# Mutating an antibody Fv against the pyocin activator PrtN

Our target is pyocin activator protein PrtN from Neisseriaceae, possibly one domain of it: MKHQYLDDKPTTAFILTMRYNSPYVLLDKVLQDYLPHINPKTAYQKANSQELPFPVFKADKNSNKSKFIVRITDLAKWLDNCAQDAEDEWKKVNE

Our starting binder is this antibody Fv: VH: EVQLVQSGAEVKKPGSSVKVSCKASGGTLRNYKISWVRQAPGQGLEWMGAINVTFGTTNYAQKFQGRVTITADESTSTAYMELSSLRSEDTAVYYCARSYPLRSELDYWGQGTLVTVSS VL: NFMLTQPHSVSESPGKTVTISCTRSSGSIGDNFLQWYQQRPGSAPTTVIYENDKRPSGVPDRFSGSIDSSSNSASLTISGLKTEDEADYYCQSYDTSLKERVFGGGTKLTVL

Co-folded model of the target and the binder:
């Protein structure tokens, strides 16, 4: 178990791991939860070329039938960076 | 309004290496990729590779695999491209360019860095 | 892998319409999004079309992009041609198998 009592704040990765009950999550679920506006066909094309905002991989990278998978820590890092960008922009307007 | 500012022109001898920097100002490279694109005199654009600044993951064009190294420092919003074993045909203007994942275009380009390889 | 082929040069008079083609040598033009960049002499490229037919903010609506699957090509159309449109234009797509961005050879547009 990680050092979850540091600074009394659970990490985004810890919370997302609890949400998905796994350190890994299918890209399809990530799209449903965080990128529902993106056409799945377009998202798979971008996944295949590593053009998504987080790394993706297949368990069997030689199979077209293998689903794309996202590491929870990478998803958390992306979401935290999005939140930081929004906060930075909010501060510029509300100084 | 993001600006990508590159390091100055360089003159190199064959067999040496060059490292070009690309610093973002007026914005962040957080969640962005930096591509490197070169253009030999009178020639077209040639993509060399890219790095995702946050994750440090790289893709290199097959032509440059083994000679190019692309790195980034997220804390300074700076990306670097190093090309080794230089030859005269590597004489070109080297551009860095930013892309946002989920978008397909290179939306902001640096001013370019001329690298001249001559004996 | 594939190549993107563009005419070497095109020319047209101010106020007229020009079309620059970009033909994909293998695989379907529709498999990957296609971009168009404008490059004036001595300057870095700038985007005029992204994702086949979309314009970035600040690009006039006289610039348009399209895809034609029957000829396996993309087109950049510039209507109401102005002298400031004189530049080199590059199409760009993505090779999924090599995981590389691919540029066309470029087209020099002359406005006479």
């Amino acid at each position: 178990m990680k050092h979850q009592y540091l600074d009394d704040k659970p990490t985004t990765a810890f919370i997302l791991t609890m949400r998905y009950n796994s350190p890994y999550v299918l890209l399809d679920k990530v799209l449903q939860d965080y990128l529902p506006h993106i056409n799945p066909k377009t998202a798979y094309q971008k996944a295949n070329s590593q053009e998504l905002p987080f790394p993706v991989f297949k368990a069997d990278k030689n199979s077209n039938k293998s689903k794309f998978i996202v590491r929870i820590t990478d998803l958390a890092k992306w979401l935290d960076n999005c939140a930081q960008d929004a906060e930075d922009e909010w501060k510029k307007v509300n100084e | 309004e993001v600006q990508l500012v590159q390091s100055g022109a360089e003159v190199k001898k064959p067999g040496s290496s060059v490292k070009v920097s690309c610093k973002a100002s007026g914005g962040t490279l957080r969640n962005y990729k930096i591509s490197w694109v070169r253009q030999a005199p009178g020639q077209g654009l040639e993509w060399m590779g890219a790095i995702n600044v946050t994750f440090g993951t790289t893709n290199y064009a097959q032509k440059f695999q083994g000679r190019v190294t692309i790195t980034a420092d997220e804390s300074t919003s700076t990306a670097y491209m190093e090309l080794s074993s230089l030859r005269s045909e590597d004489t070109a203007v080297y551009y860095c360019a930013r892309s946002y994942p989920l978008r397909s275009e290179l939306d902001y380009w640096g001013q370019g860095t001329l690298v001249t390889v001559s004996s | 892998n594939f190549m993107l082929t563009q005419p070497h040069s095109v020319s047209e008079s101010p106020g007229k319409t020009v079309t620059i083609s970009c033909t994909r040598s293998s695989g379907s033009i529709g498999d990957n999004f296609l971009q168009w960049y404008q490059q004036r002499p001595g300057s870095a490229p700038t985007t005029v079309i992204y994702e086949n037919d979309k314009r970035p903010s600040g690009v006039p609506d006289r610039f348009s992009g399209s895809i034609d699957s029957s000829s396996n090509s993309a087109s950049l159309t510039i209507s109401g041609l102005k002298t400031e449109d004189e530049a080199d234009y590059y199409c760009q797509s993505y090779d999924t198998s090599l995981k590389e961005r691919v540029f066309g050879g470029g087209t020099k547009l002359t406005v006479l």

The site combines a hydrophobic loop patch (Leu35, Ile38 and Leu52 through Pro55) with two largely polar stretches, Thr42 to Glu51 and the helix from Asp74 to Asp88. Binder residues carry a VH or VL label, and unlabelled residues belong to the target. Numbering is sequential along each chain.

All structures and binding effects here are computed predictions, not experimental measurements. Each mutant is made from, and compared with, the best design so far, which we call the parent.

## VH Thr54Asp + VH Pro101Leu + VL Thr96Ser

VH Thr54 hydrogen-bonds to Asn81 and, through its backbone, to Lys77. VH Pro101 rests against Pro53, and VL Thr96 against Asn48.

This mutant scores far below the parent. It has no reliable pose, so we can only guess at the cause: aspartate may be costly to bury against the helix.

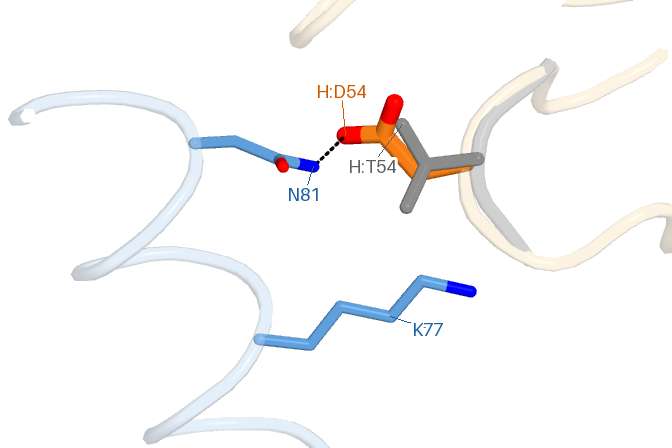
VH Thr54Asp beside Lys77 and Asn81, with the old side chain gray, the new one orange and target residues blue. Only one of the repeated predictions is pictured each time, with dashes for its possible hydrogen bonds; a bond that most other predictions lack is treated as absent in the text.

## VH Asn52Glu + VH Pro101Gly + VH Leu102Pro

VH Asn52 has no steady partner. In CDR-H3, VH Pro101 meets Pro53, while VH Leu102 nestles among Leu35, Ile38 and Pro53 and shares a backbone hydrogen bond with Glu51.

Predicted affinity decreases sharply, and no dependable complex emerges. Proline cannot donate a backbone hydrogen bond and glycine adds flexibility, so the loop may lose its shape.

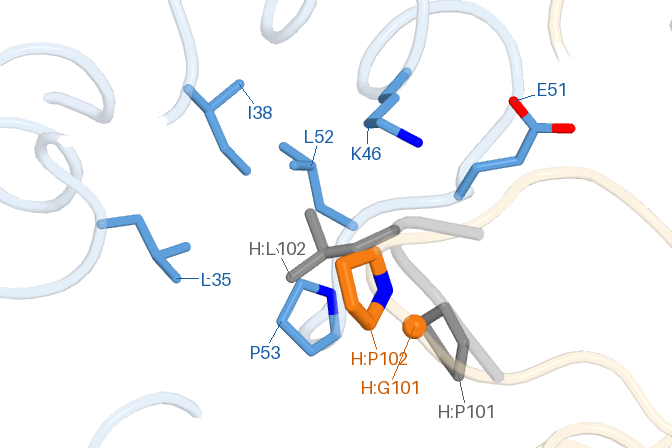
VH Leu102Pro + VH Pro101Gly with Leu35, Ile38, Glu51 and Pro53.

## VH Lys33Tyr + VL Asn52Asp + VL Thr96Ser

VH Lys33 grazes Gln50, VL Asn52 makes no lasting contact, and VL Thr96 leans on Asn48.

These mutations are predicted to be tolerated, without gain, so the parent stays. The tyrosine lies against Gln50 and Glu51 and hydrogen-bonds to the backbones of Gln50 and Leu52. Packing loosens at Asn48 and between VH Asn31 and Asn81, perhaps cancelling the benefit.

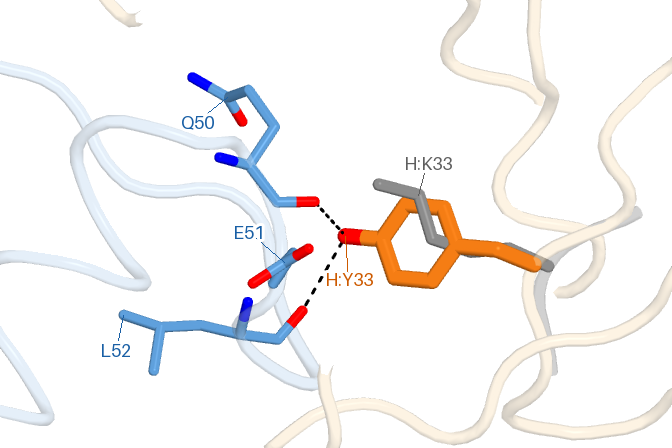
VH Lys33Tyr with Gln50, Glu51 and Leu52.

## VH Pro101Leu + VL Gly30Asn + VL Phe33Trp

Here VH Pro101 contacts Pro53, VL Gly30 brushes Gln45, and VL Phe33 covers Thr42 and Lys46.

The mutant scores level with the parent, which we keep. Leucine still reaches Pro53, but neither new VL residue holds the target. Elsewhere, two backbone hydrogen bonds vanish, while VH Tyr100 bonds to Asp85 and VL Lys99 meets Ser49, apparently an even trade.

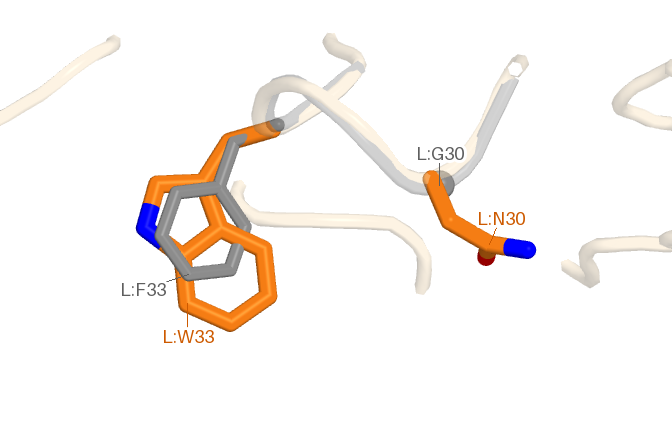
VL Phe33Trp + VL Gly30Asn, with the old binder laid onto the new pose and no target residue near enough to draw.

## VH Asn31Thr + VH Leu102Arg + VH Arg103Phe

VH Asn31 hydrogen-bonds to Asn81, VH Leu102 occupies the hydrophobic patch, and VH Arg103 skims Lys46.

We expect a weaker binder from this combination. The threonine gains a hydrogen bond to Asp85, while the phenylalanine hardly engages. The new arginine keeps Pro53 but gives up Leu35 and Ile38, suggesting that a charged side chain suits this greasy surface poorly.

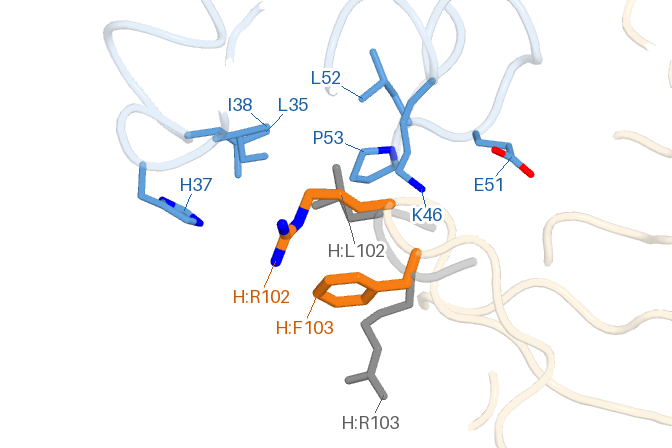
VH Leu102Arg + VH Arg103Phe with Leu35, Ile38, Lys46, Glu51 and Pro53.

## VH Thr54Ser + VL Asn32Asp + VL Tyr94Phe

Recall that VH Thr54 bonds to Lys77 and Asn81. VL Asn32 has no stable contact, and VL Tyr94 lies against Ser49.

Predicted affinity increases, and all three mutations pass into a new parent. Serine keeps both hydrogen bonds without threonine's methyl group, while the new VL residues touch little. VH Lys33 gains a salt bridge to Glu51 and the VH Pro101 backbone bonds to Lys46, though VL Phe33 loses its packing and VH Leu102 its backbone bond. The interface may settle more comfortably, but we cannot credit any one mutation.

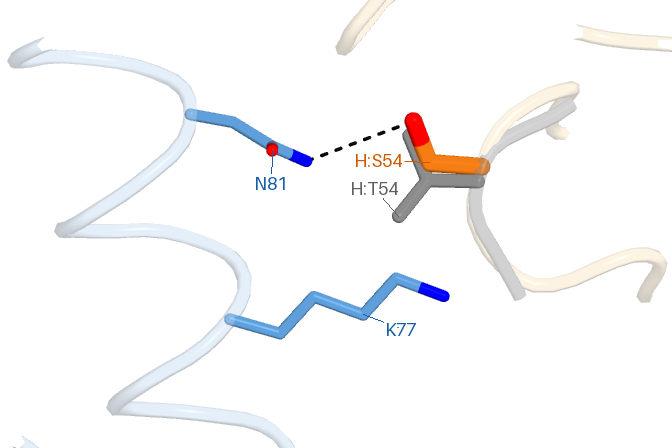
VH Thr54Ser with Lys77 and Asn81.

## VH Asn59Arg + VH Tyr100Arg + VL Thr96Ile

All three old residues make glancing contacts: VH Asn59 with Ser49 and Glu51, VH Tyr100 with Trp78 and Cys82, and VL Thr96 around Asn48.

The calculation strongly disfavors this mutant. Yet VH Arg59 forms a salt bridge with Glu51, and the isoleucine meets Asn48. VH Arg100 finds no partner and VH Pro101 loses its bond to Lys46, but the contacts do not explain so large a drop.

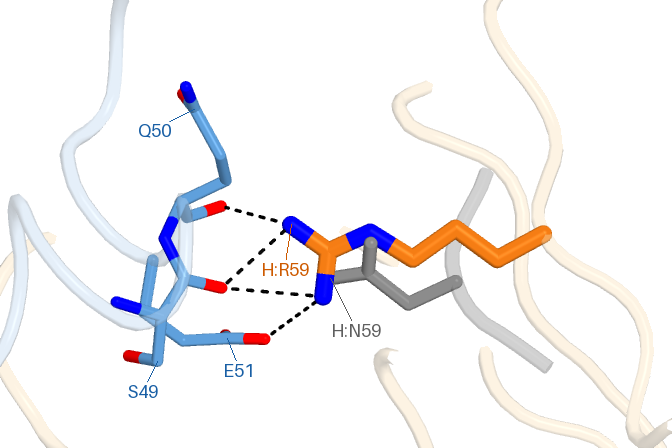
VH Asn59Arg with Ser49, Gln50 and Glu51.

## VH Lys33Leu + VH Ser54Tyr + VH Phe55Tyr

VH Lys33 pairs with Glu51, and VH Ser54 bonds to Lys77 and Asn81. Next door in CDR-H2, VH Phe55 sits against the target's Phe54, Pro55, Asp74 and Lys77.

The set is predicted to be severely damaging and yields no trustworthy pose. Leucine cannot make the salt bridge, and two tyrosines may crowd the helix.

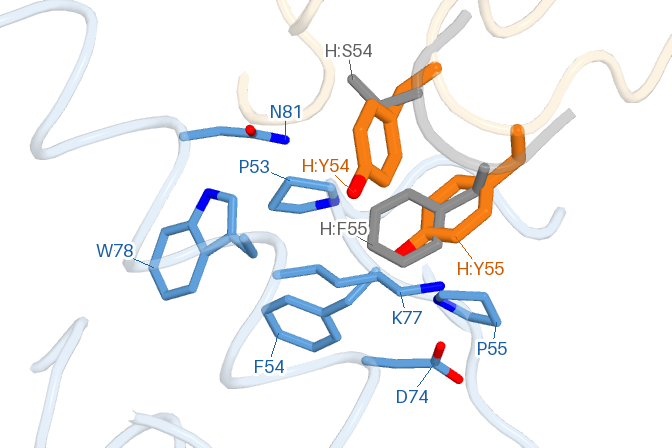
VH Phe55Tyr + VH Ser54Tyr with target Phe54, Pro55, Asp74, Lys77 and Asn81.

## VH Arg30Ser + VH Asn31Leu + VH Leu102Tyr

In CDR-H1, VH Arg30 forms salt bridges with Asp85 and Asp88, and VH Asn31 bonds to Asn81. VH Leu102 touches Leu35, Ile38 and Pro53.

This mutant is expected to be a much weaker binder. Its placement is uncertain, but it plausibly suffers from leaving the polar helix without partners and pushing a bulky ring into the leucine's space.

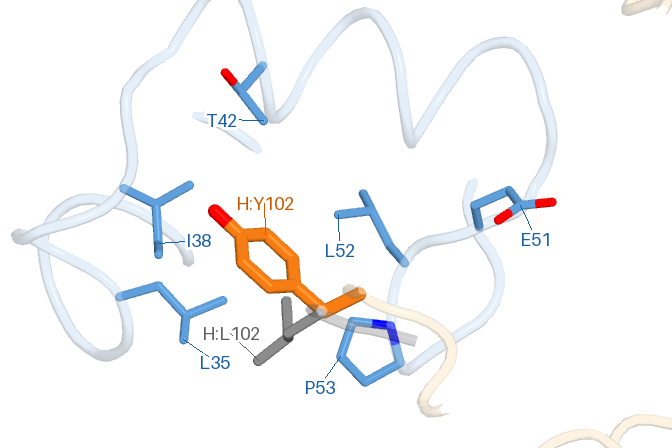
VH Leu102Tyr with Leu35, Ile38, Leu52 and Pro53.

## VH Ser54Pro + VH Ser104Asp + VL Asp32Ala

VH Ser54 holds Lys77 and Asn81, whereas VH Ser104 only brushes Lys46, as VL Asp32 does Gln45.

Predicted affinity is essentially unchanged, and the parent stands. Proline retains the backbone bond to Lys77 but loses Asn81, and alanine still grazes Gln45. The new aspartate pairs with Lys46 but also approaches Glu51, so repulsion may offset attraction.

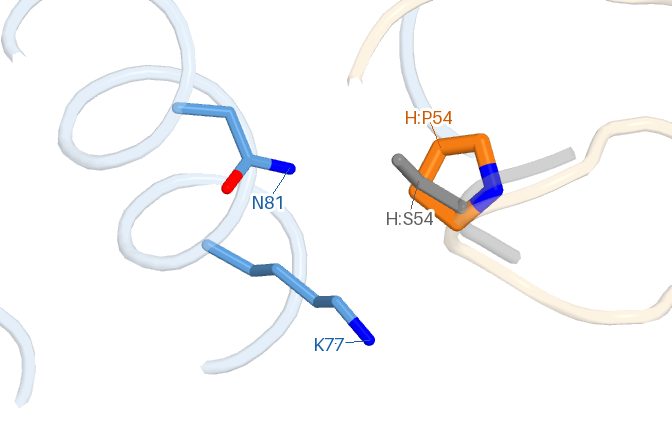
VH Ser54Pro with Lys77 and Asn81.

## VH Asn52Asp + VH Tyr100Lys + VL Asp53Asn

Now we move to the margins. VH Asn52 just reaches Pro53, VH Tyr100 skims Trp78 and Cys82, and VL Asp53 has no steady partner.

The calculation favors this mutant, and it becomes the parent. None of the new residues contacts the target consistently. Instead, hydrogen bonds appear from VH Asn31 to Asp85, from VH Lys33 to the Gln50 backbone, and from the VH Leu102 backbone to Lys46. Some contacts go, including the VH Lys33 salt bridge. The benefit is probably indirect, through loop shape or charge distribution.

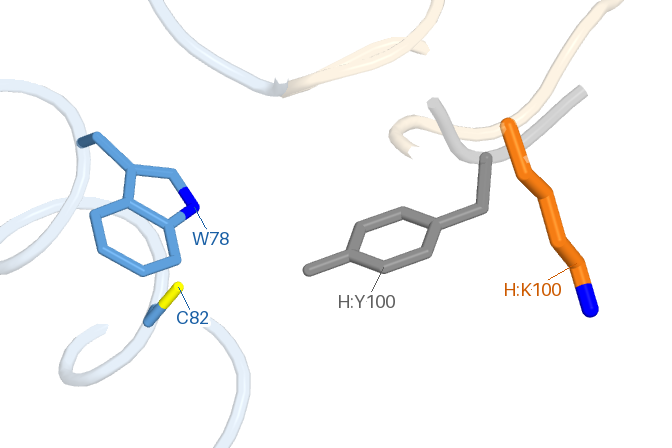
VH Tyr100Lys with Trp78 and Cys82.

## VH Ser54Asn + VH Leu102Asp + VL Lys99Asp

In this parent, VH Ser54 keeps its two hydrogen bonds, VH Leu102 lies against Ile38, Leu52 and Pro53, and VL Lys99 rests on Gln50.

Predicted affinity decreases steeply, with no convincing pose to inspect. A likely contributor is the carboxylate placed on a hydrophobic patch, close to acidic Glu51.

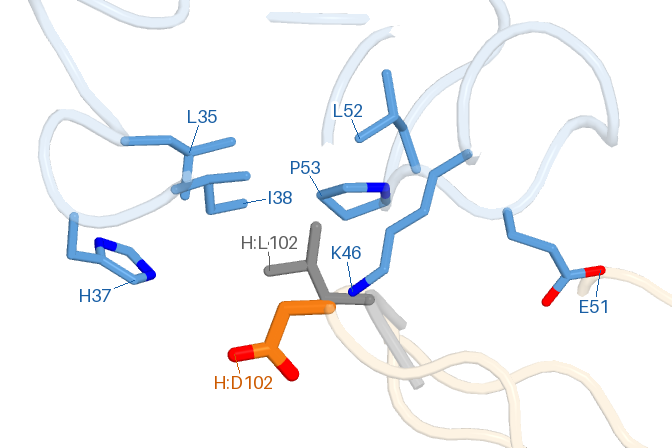
VH Leu102Asp with Leu35, Ile38, Glu51, Leu52 and Pro53.

## VH Asn31Arg + VH Phe55Asn + VH Asn59Thr

VH Asn31 now bonds to both Asn81 and Asp85, and VH Asn59 to Gln50. VH Phe55 fills its niche beside target Phe54 and Pro55.

The result scores far below the parent and cannot be placed reliably. Asparagine presumably cannot replace the ring's packing, and arginine may be too long for the spot beside Asn81.

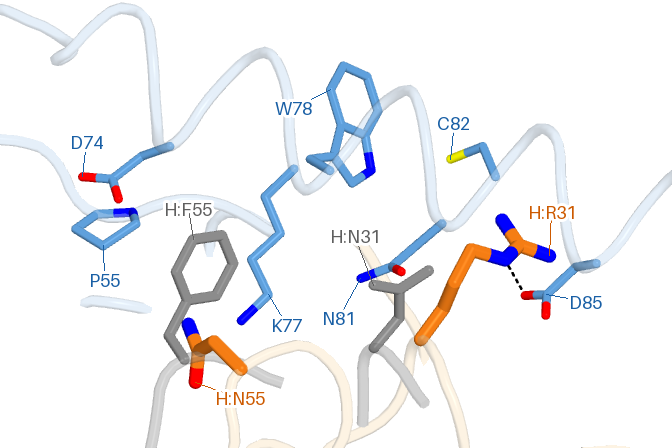
VH Asn31Arg + VH Phe55Asn with Pro55, Asp74, Lys77, Asn81 and Asp85.

## VH Ser104Asp + VL Thr96Ser + VL Lys99Leu

VH Ser104 now hydrogen-bonds to Glu51, while VL Thr96 and VL Lys99 contact Asn48 and Gln50, respectively.

Together, these mutations are predicted to be highly damaging. The aspartate again sits between Lys46 and Glu51, both VL residues shift to Ser49, and VH Asn31 loses Asp85. We have seen the first two mutations in tolerated combinations, so the cause may be VL Lys99Leu, or the loss of a serine hydrogen bond that the earlier parent lacks.

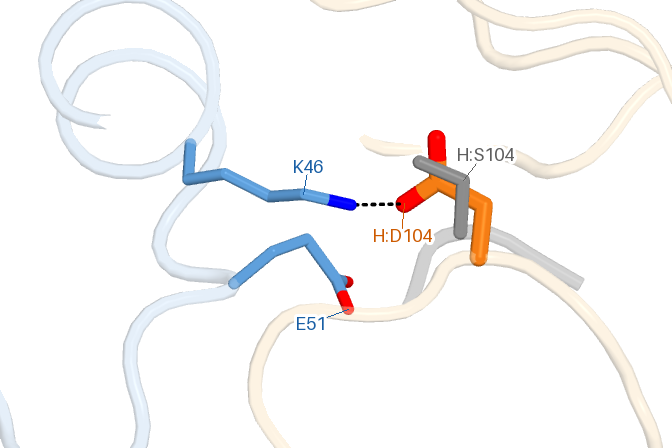
VH Ser104Asp with Lys46 and Glu51.

## VH Lys33Ser + VH Phe55Asn + VH Arg103Asn

VH Lys33 bonds to the Gln50 backbone, VH Phe55 spans the target's loop and helix, and VH Arg103 lightly touches Lys46 and Glu51.

This mutant is heavily disfavored by the calculation, and its pose is unresolved. Losing the ring is again a suspect, though two positive charges near Glu51 also disappear.

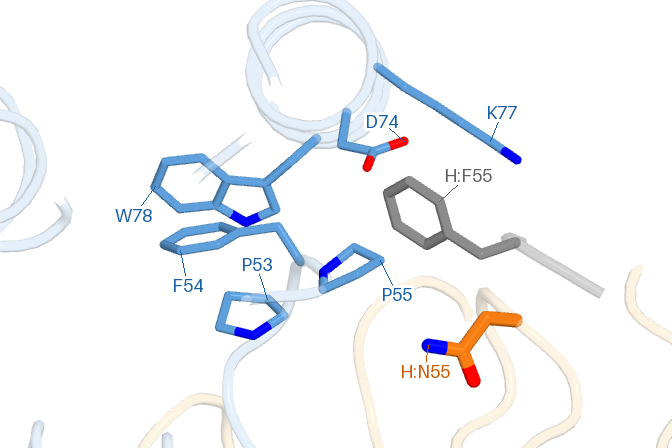
VH Phe55Asn with target Phe54, Pro55, Asp74 and Lys77.

## The resulting design

The best design carries VH Asn52Asp + VH Thr54Ser + VH Tyr100Lys + VL Asn32Asp + VL Asp53Asn + VL Tyr94Phe. It scores far above the start and has a confidently predicted interface.

Here is its sequence: VH: EVQLVQSGAEVKKPGSSVKVSCKASGGTLRNYKISWVRQAPGQGLEWMGAIDVSFGTTNYAQKFQGRVTITADESTSTAYMELSSLRSEDTAVYYCARSKPLRSELDYWGQGTLVTVSS VL: NFMLTQPHSVSESPGKTVTISCTRSSGSIGDDFLQWYQQRPGSAPTTVIYENNKRPSGVPDRFSGSIDSSSNSASLTISGLKTEDEADYYCQSFDTSLKERVFGGGTKLTVL

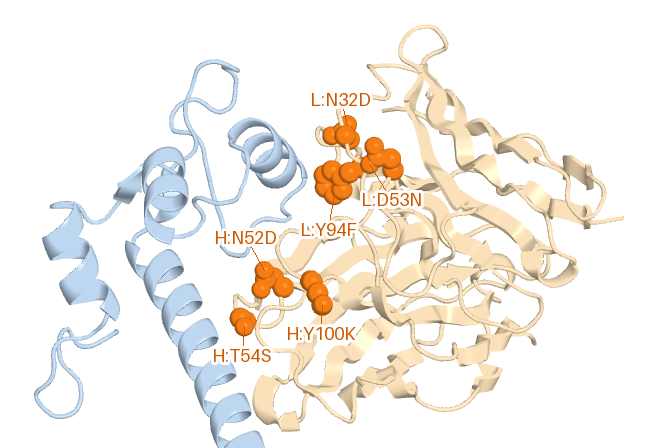
The whole complex, with the target pale blue, the binder pale orange and side chains that differ from the start as orange spheres.

## What PrtN wants from a binder

Because the mutations come in threes, our lessons about single positions are inferences. The predictions favor two hydrophobic anchors: VH Leu102 against Ile38, Leu52 and Pro53, and VH Phe55 against the target's Phe54 and Pro55. Along the helix, they favor a positive VH Arg30 for Asp85 and Asp88, with compact hydrogen-bonding residues, VH Asn31 and VH Ser54, around Asn81.

Near Gln50 and Glu51, the preferred design keeps VH Lys33, VH Asn59, VH Ser104 and VL Lys99, while VL Phe33 and VL Glu51 engage Lys46. The predictions argue against making either anchor polar or charged, crowding the helix with bulky side chains, or counting on an extra salt bridge alone to improve the design.